Nanobody substitutions against Hcp

The target is the type VI secretion system tube protein Hcp from Candidatus Rokubacteria bacterium.

Target sequence: MAESIWIKVDGCKGEATDSKHTDEIDVDTWHWGLAAPIDPAGTGLSAGETTASALTVSKTFDMASPNLILFCASQKPLGKVVLTQRKRGDSPIENVKITMENAVVASVQDSGSGDGVPVTESVAFAFTGVSIEYTPQKDDGTAGAAVTAGWDFAKNQKK

Starting nanobody, numbered sequentially like the target: QVQLVESGGGSVQAGGSLRLSCAASGYTFLILAMAWFRQAPGKGDERVAVIITLTGDTNYADSVKGRFTISQDNAKNTVYLQMNSLKPEDTALYYCASYYLTGSLIHLRNWGQGTQVTVSS

Computed backbone of the complex, before any changes:
């Protein structure tokens, strides 16, 4: 089974064994979104603010989990949190990298059962800035030029 | 939603000082960052100072470094801008902006109505 998503939290070791991501946290899924306040009816009452979700990951409970719980409870500033996703295939490349700045654990939700399945966990990270890097894979399997965008949420301006 | 109210503006002679306040109110939220902006007549907005509320880290525009200080009182959900050695070019509408978290949502474009600062020579 090939692991393909990792999240690195400084001071918080996970159980990843990948040679490039040793001791990072193995991640099953991630979700993130940004929404502008748009009123499709054109009423002019869409005075809401642009919102971003916290970046939410799902994972199996592991050695990082007690620390993530404590970080949430204490609102510990984490500095930089980095999510990396590697594209599957014969010549896999790391095609998505999301760097979160001034991060904090916003929530941790754990779920266990007595039916022998692993404990599952959902962790949400909030942040004041984000940088997204996408690296396409060329037809010959090598990495193409990366495309990067970032957003500093503290640069919001009065309208 | 968090409401921001600025206060402390007014008229002052060049070389004087003012202290601006920005108070946040609403449901219980986590403020991640606060910033002060200013808009001078005929000019665009300038980010004057920012504080990352979780770490206390600050950053300033070059035009105000050494003269302005941003600080916070997290118990009151309030940030301050101490403005010293004021110059006529500091004349502007000063307003604060916030990043704050509710549940899993980060609110990005939240700012107050502002407070006017006028510096006469």

All structures and binding outcomes here are computer predictions, not measurements.

1. Problem: What is the expected binding outcome of R109->D in the binder's CDR3? Solution: Probably improved binding. R109 rests against target T50 and N156, whereas D109 lies against target E49 and hydrogen bonds to the backbone of T50. That bond may account for the gain. Charge pairing does not, since the substitution brings one acid beside another. This mutant becomes the current lead.

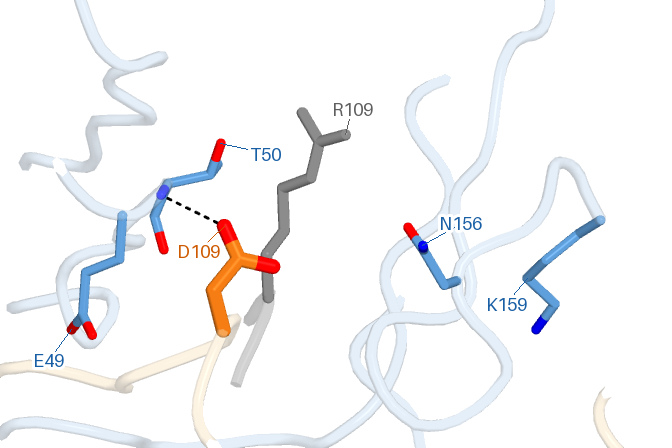
R109->D near target E49, T50 and N156, with the old side chain gray, the new one orange and target residues blue. Each close-up shows one of several predicted models, with close polar atoms joined by dashes; a bond that most other predictions lack is treated as absent in the text.

2. Problem: Is L54->R + H107->M + D109->F, spanning CDR2 and CDR3, a weaker or stronger partner for the target? Solution: Stronger, the prediction suggests. Position 54 moves from target V104 to Q75 and P77, while F109 stays against target E49 without the aspartate's hydrogen bond. The pose shifts, and CDR3 slides along the target strand: binder M107 and L105 take over from I106 and S104 the backbone hydrogen bonds to target A52 and A54, respectively. Where H107 bonded to target E49, M107 fits against A52, S53, A54, A126 and F127, a largely nonpolar patch that plausibly suits a flexible methionine. No substitution is tested alone, and all three enter the current lead.

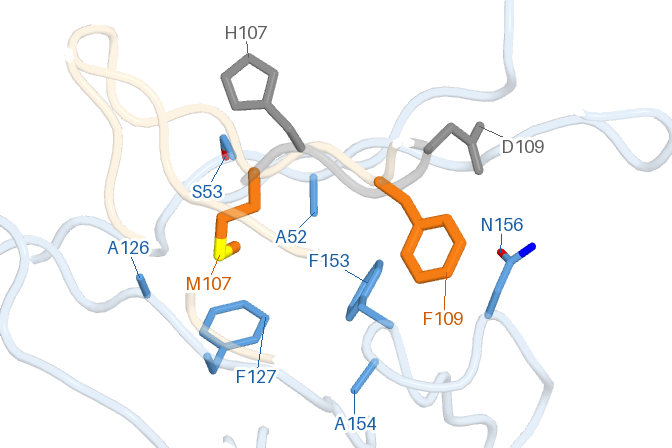
H107->M + D109->F with target A52, S53, A126, F127 and F153.

3. Problem: Is the predicted effect on affinity of L32->D + R54->F + L105->I, one in each CDR, positive, negative or null? Solution: Strongly negative. In the current lead, L32 grazes target V104, A126, F127 and T128, R54 meets target Q75 and P77, and L105 touches target S107 while bonding to the A54 backbone. The mutant has no reliable pose, so its contacts are unknown. An acid beside a mostly nonpolar surface is one possible cause, but the other substitutions may contribute. The current lead stays.

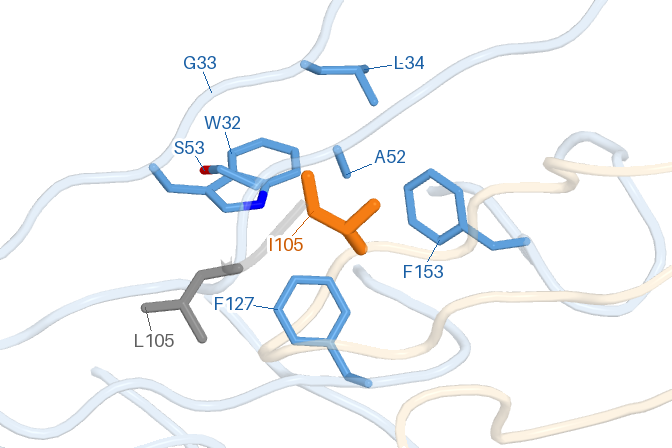
L105->I laid onto the current lead's pose, with target A52, S53 and F127.

4. Problem: Can you tell whether L101->R in CDR3 helps or damages the interface? Solution: Predicted binding suffers badly. L101 sits on target A106 and A126, and with arginine there the binder cannot be placed with confidence. These alanines offer a charge no partner, so the site probably prefers a compact nonpolar side chain. The substitution is dropped.

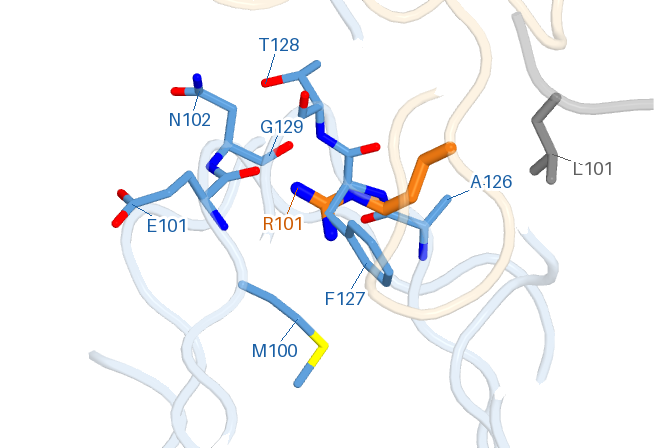
L101->R laid onto the current lead's pose, with target N102, A126, F127 and T128.

5. Problem: Assess whether I52->W + M107->I + N110->L, in CDR2 and CDR3, is likely to gain or lose affinity. Solution: It is predicted to lose a great deal. Beforehand, I52 touches target N102, M107 anchors the loop around target A52 and F127, and N110 has no lasting contact. No dependable complex emerges afterward. Tryptophan may be too bulky, or branched isoleucine may fit poorly where methionine lies, but these possibilities cannot be separated. None of the three is kept.

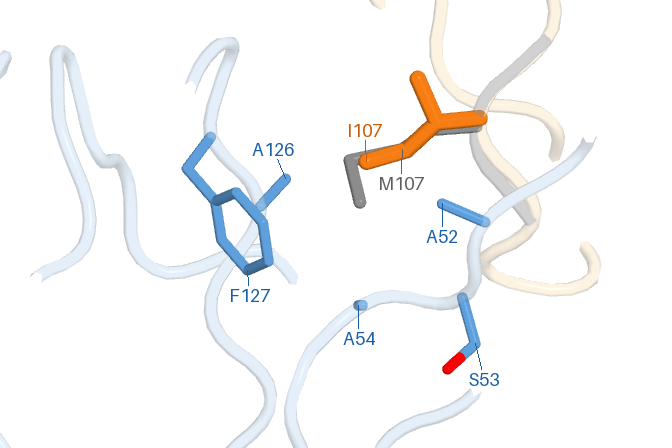
M107->I with target A52, S53, A54, A126 and F127.

6. Problem: Explain briefly how I52->L + N59->D in CDR2, together with L101->V in CDR3, changes binding. Solution: It leaves predicted binding about as it is. L52 keeps the contact with target N102, and D59 turns a hydrogen bond with target K155 into a salt bridge. The shorter V101 holds target A126 but loses A106, while binder L32 settles onto target A126, F127 and T128. The gains and losses may cancel, or each may matter little. The current lead is unchanged.

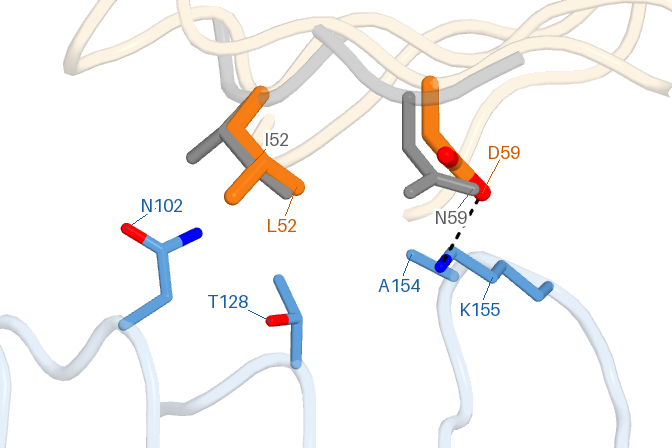
I52->L + N59->D with target N102, T128, A154 and K155.

7. Problem: What binding outcome is expected from A33->F + L101->V + L108->E, in CDR1 and CDR3? Solution: Binding probably improves. A33 reaches only target A154, but F33 spans T128, F153 and A154. V101 now just brushes target A106 and A126, as binder L30 moves onto target V104 and A106 and binder L32 onto A126. E108 nearly gives up the leucine's contact with target T51. The ring's broader nonpolar coverage is a plausible source of the gain, although it is not tested alone. All three join the current lead.

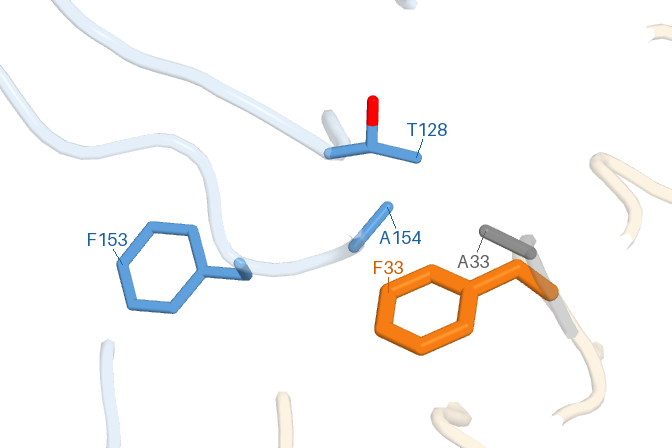
A33->F with target T128, F153 and A154.

8. Problem: Does F33->M + I52->H + L105->T, touching all three CDRs, make a weaker or stronger partner? Solution: Much weaker, by prediction. M33 retains target T128 and A154 but misses F153, and H52 only skims target N102, on which isoleucine rests. T105 keeps the backbone bond to target A54 yet loses the leucine's contacts with S107 and A124. Thinner packing at all three sites probably adds up. The current lead stands.

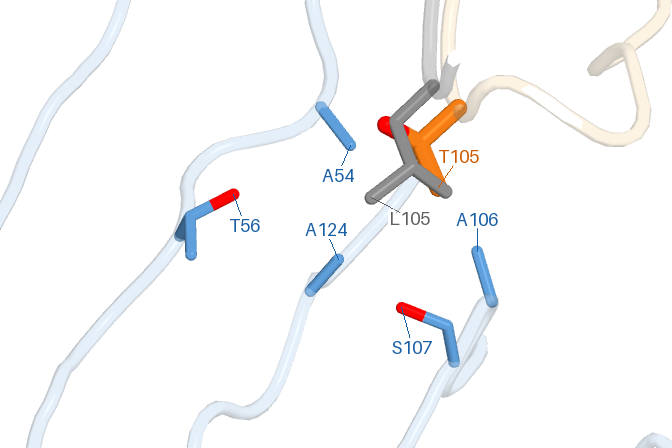
L105->T with target A54, S107 and A124.

9. Problem: Is the expected effect on affinity of L30->I in CDR1, together with Y99->F + I106->Q in CDR3, positive, negative or null? Solution: Positive. I30 keeps target A106 and trades V104 for Q75. F99 stays on target F153 without the tyrosine hydroxyl, and Q106 lies on target S53 as isoleucine does. Binder M107 also picks up contact with S53. These modest changes do not clearly explain the gain. The mutant becomes the current lead.

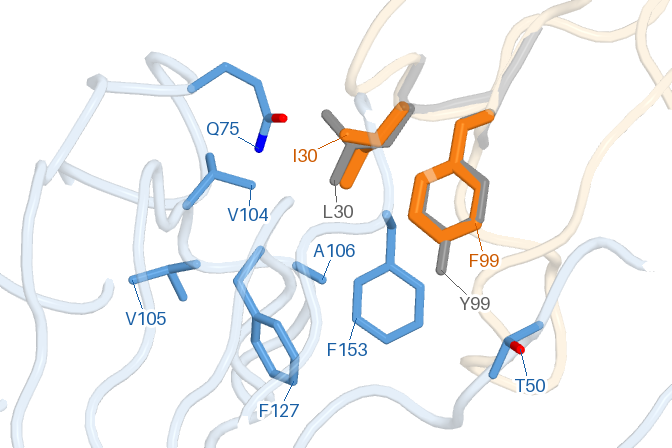
L30->I + Y99->F with target Q75, V104, A106 and F153.

10. Problem: Can you say whether L32->E in CDR1 benefits or harms the interface? Solution: Binding is predicted to suffer severely. E32 keeps the leucine's contact with target A126 and adds F127, while binder R54 loses a hydrogen bond to target Q75. The extra contact is no bargain, probably because it presses a carboxylate against nonpolar residues with no opposite charge. This fits the earlier result for the mutant containing L32->D. The current lead keeps L32.

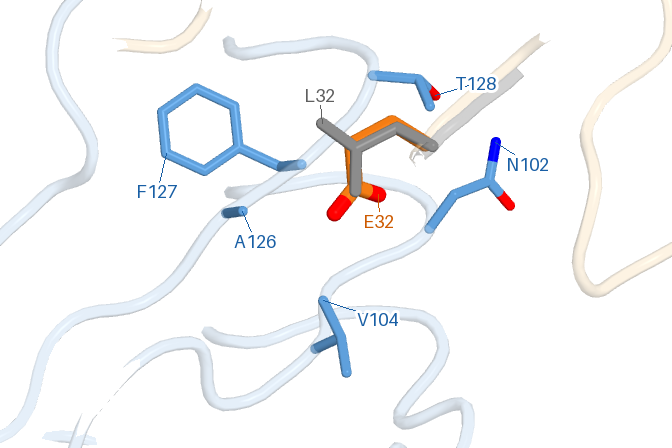
L32->E with target V104, A126, F127 and T128.

11. Problem: Judge whether L32->I + F33->L + I52->S, in CDR1 and CDR2, is likely to gain or lose affinity. Solution: A large loss is predicted. I32 no longer holds target A126, L33 keeps target T128 and A154 without reaching F153, and S52 lets go of target N102 and T128. The binder's framework R47 also loses its salt bridge to target E49. Shape and reach seem to matter here, since even the swaps between nonpolar residues shed contacts. The mutant is set aside.

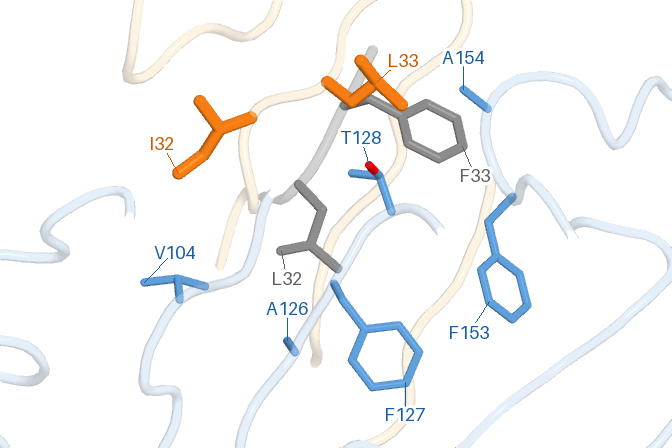
L32->I + F33->L with target A126, T128, F153 and A154.

12. Problem: How does F33->L + F99->W + F109->V, in CDR1 and CDR3, change binding? Solution: It erodes predicted binding. L33 again falls short of target F153. W99 keeps the phenylalanine's contact with F153, adds target T128 and hydrogen bonds to the target F127 backbone, while V109 remains on target E49. However, the pose shifts, binder R47 loses its bridge to E49, and binder V50 leaves target A154. These losses may outweigh what the larger ring adds. The current lead is retained.

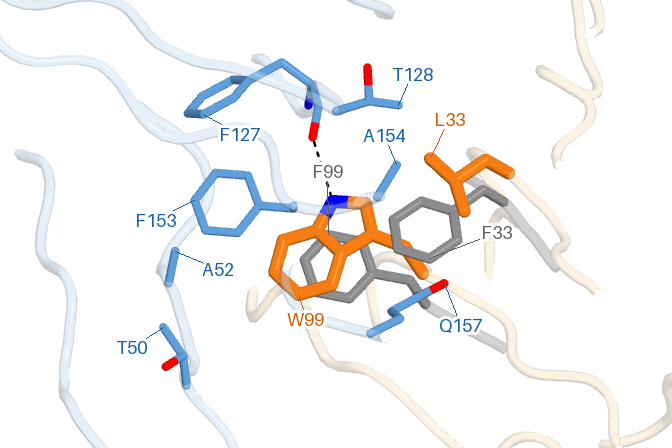
F33->L + F99->W with target F127, T128, F153 and A154.

13. Problem: What is the expected binding outcome of I52->V + L105->Y + F109->W, in CDR2 and CDR3? Solution: Probably diminished binding. The shorter V52 scarcely reaches target N102 and T128. Y105 preserves the backbone bond to target A54 and the contact with S107 but loses A124, and W109 lies on target E49 just as phenylalanine does. The bigger rings find no new partners, so they may not offset the looser fit at 52. Nothing is carried forward.

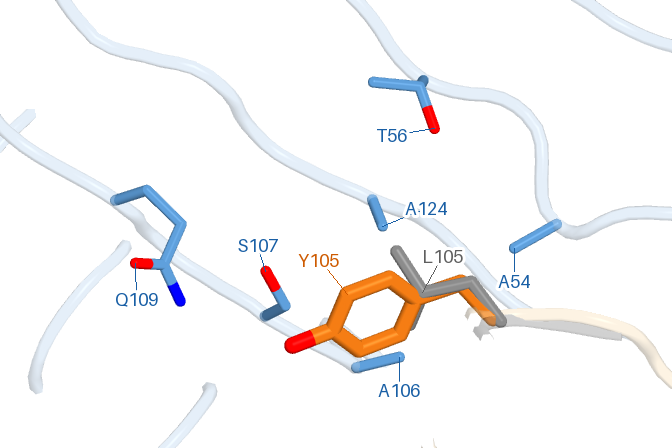
L105->Y with target A54, S107 and A124.

14. Problem: Is the CDR3 mutant L105->N a weaker or stronger partner for the target? Solution: Apparently neither, as modelled. N105 keeps the backbone bond to target A54 and replaces the leucine's packing on S107 and A124 with a hydrogen bond to S107. Binder W111 also gains contact with target L45 and S46. Asparagine is close to leucine in shape, and its polar bond may make up for the lost packing. The current lead keeps L105.

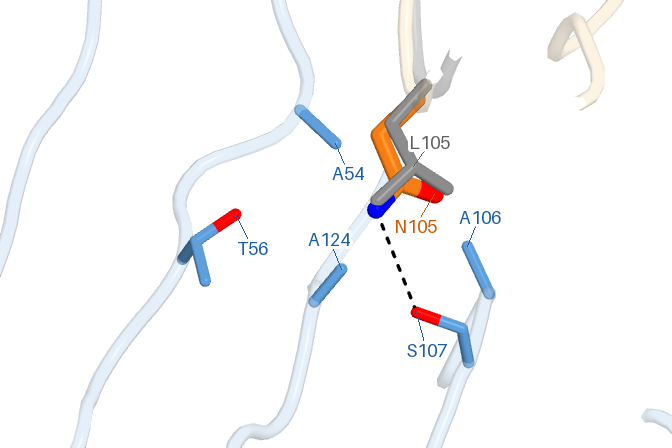
L105->N with target A54, S107 and A124.

15. Problem: Is the predicted effect on affinity of V50->I + L105->S + F109->K, in CDR2 and CDR3, positive, negative or null? Solution: Negative. I50 touches target A154 as valine does. S105 retains the backbone bond to target A54 but engages neither S107 nor A124. K109 adds a salt bridge to the existing contact with target E49, while binder R47 loses its own bridge to that residue. The lysine may therefore merely replace an interaction, leaving the lost packing at 105 uncompensated. The current lead remains.

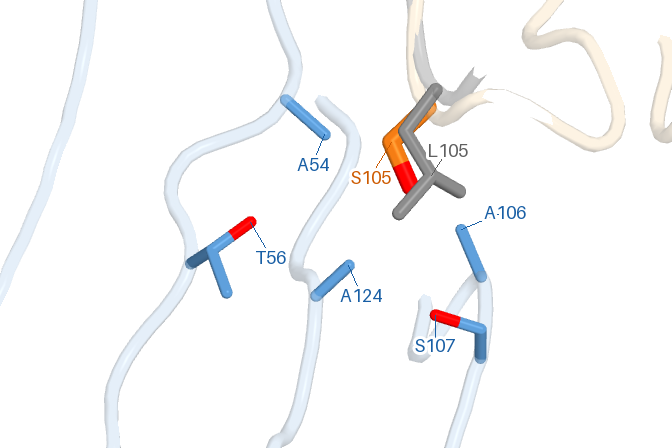
L105->S with target A54, S107 and A124.

The best design overall is mutant 9, which has a confidently modelled interface and is predicted to bind far better than the starting nanobody. It carries L30->I + A33->F + L54->R + Y99->F + L101->V + I106->Q + H107->M + L108->E + R109->F.

Final sequence: QVQLVESGGGSVQAGGSLRLSCAASGYTFIILFMAWFRQAPGKGDERVAVIITRTGDTNYADSVKGRFTISQDNAKNTVYLQMNSLKPEDTALYYCASFYVTGSLQMEFNWGQGTQVTVSS

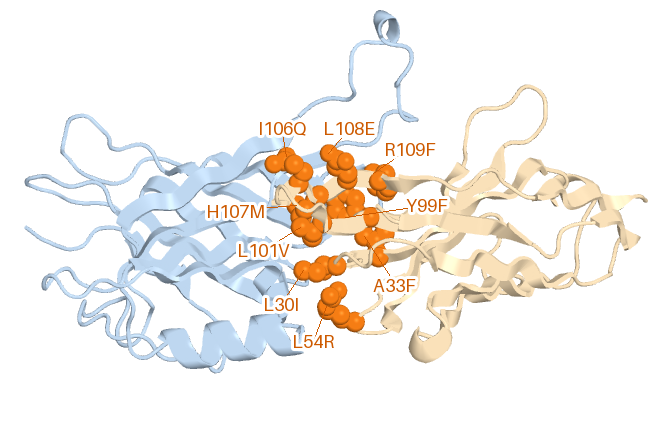
The final complex, with the target pale blue, the binder pale orange and side chains that differ from the start as orange spheres.

Against this target, the predictions favor a CDR3 that pairs with a target strand, through backbone hydrogen bonds from binder 105 to target A54 and from binder 107 to target A52. Methionine at 107 covers target A52, S53, A126 and F127. Position 105 accepts leucine or asparagine, both of which engage target S107.

Nonpolar side chains of suitable shape carry the neighboring surface. The predictions favor phenylalanine at binder 33 and 99 against target F153, leucine at 32 against target A126, and isoleucine at 52 against target N102 and T128, with leucine or valine at 101. Polar contacts complete the interface: binder R54 hydrogen bonds to target Q75, and framework R47 forms a salt bridge with target E49, against which binder F109 also rests. Most of these preferences are inferred from combined substitutions.

The clearest things to avoid are an acid at binder 32 and arginine at 101, as L32->E and L101->R each cause a large predicted loss alone. More tentatively, avoid removing the ring at 33 or shortening the side chain at 52. Adding a salt bridge is not enough by itself, since neither the mutant with D59 nor the one with K109 improves predicted binding.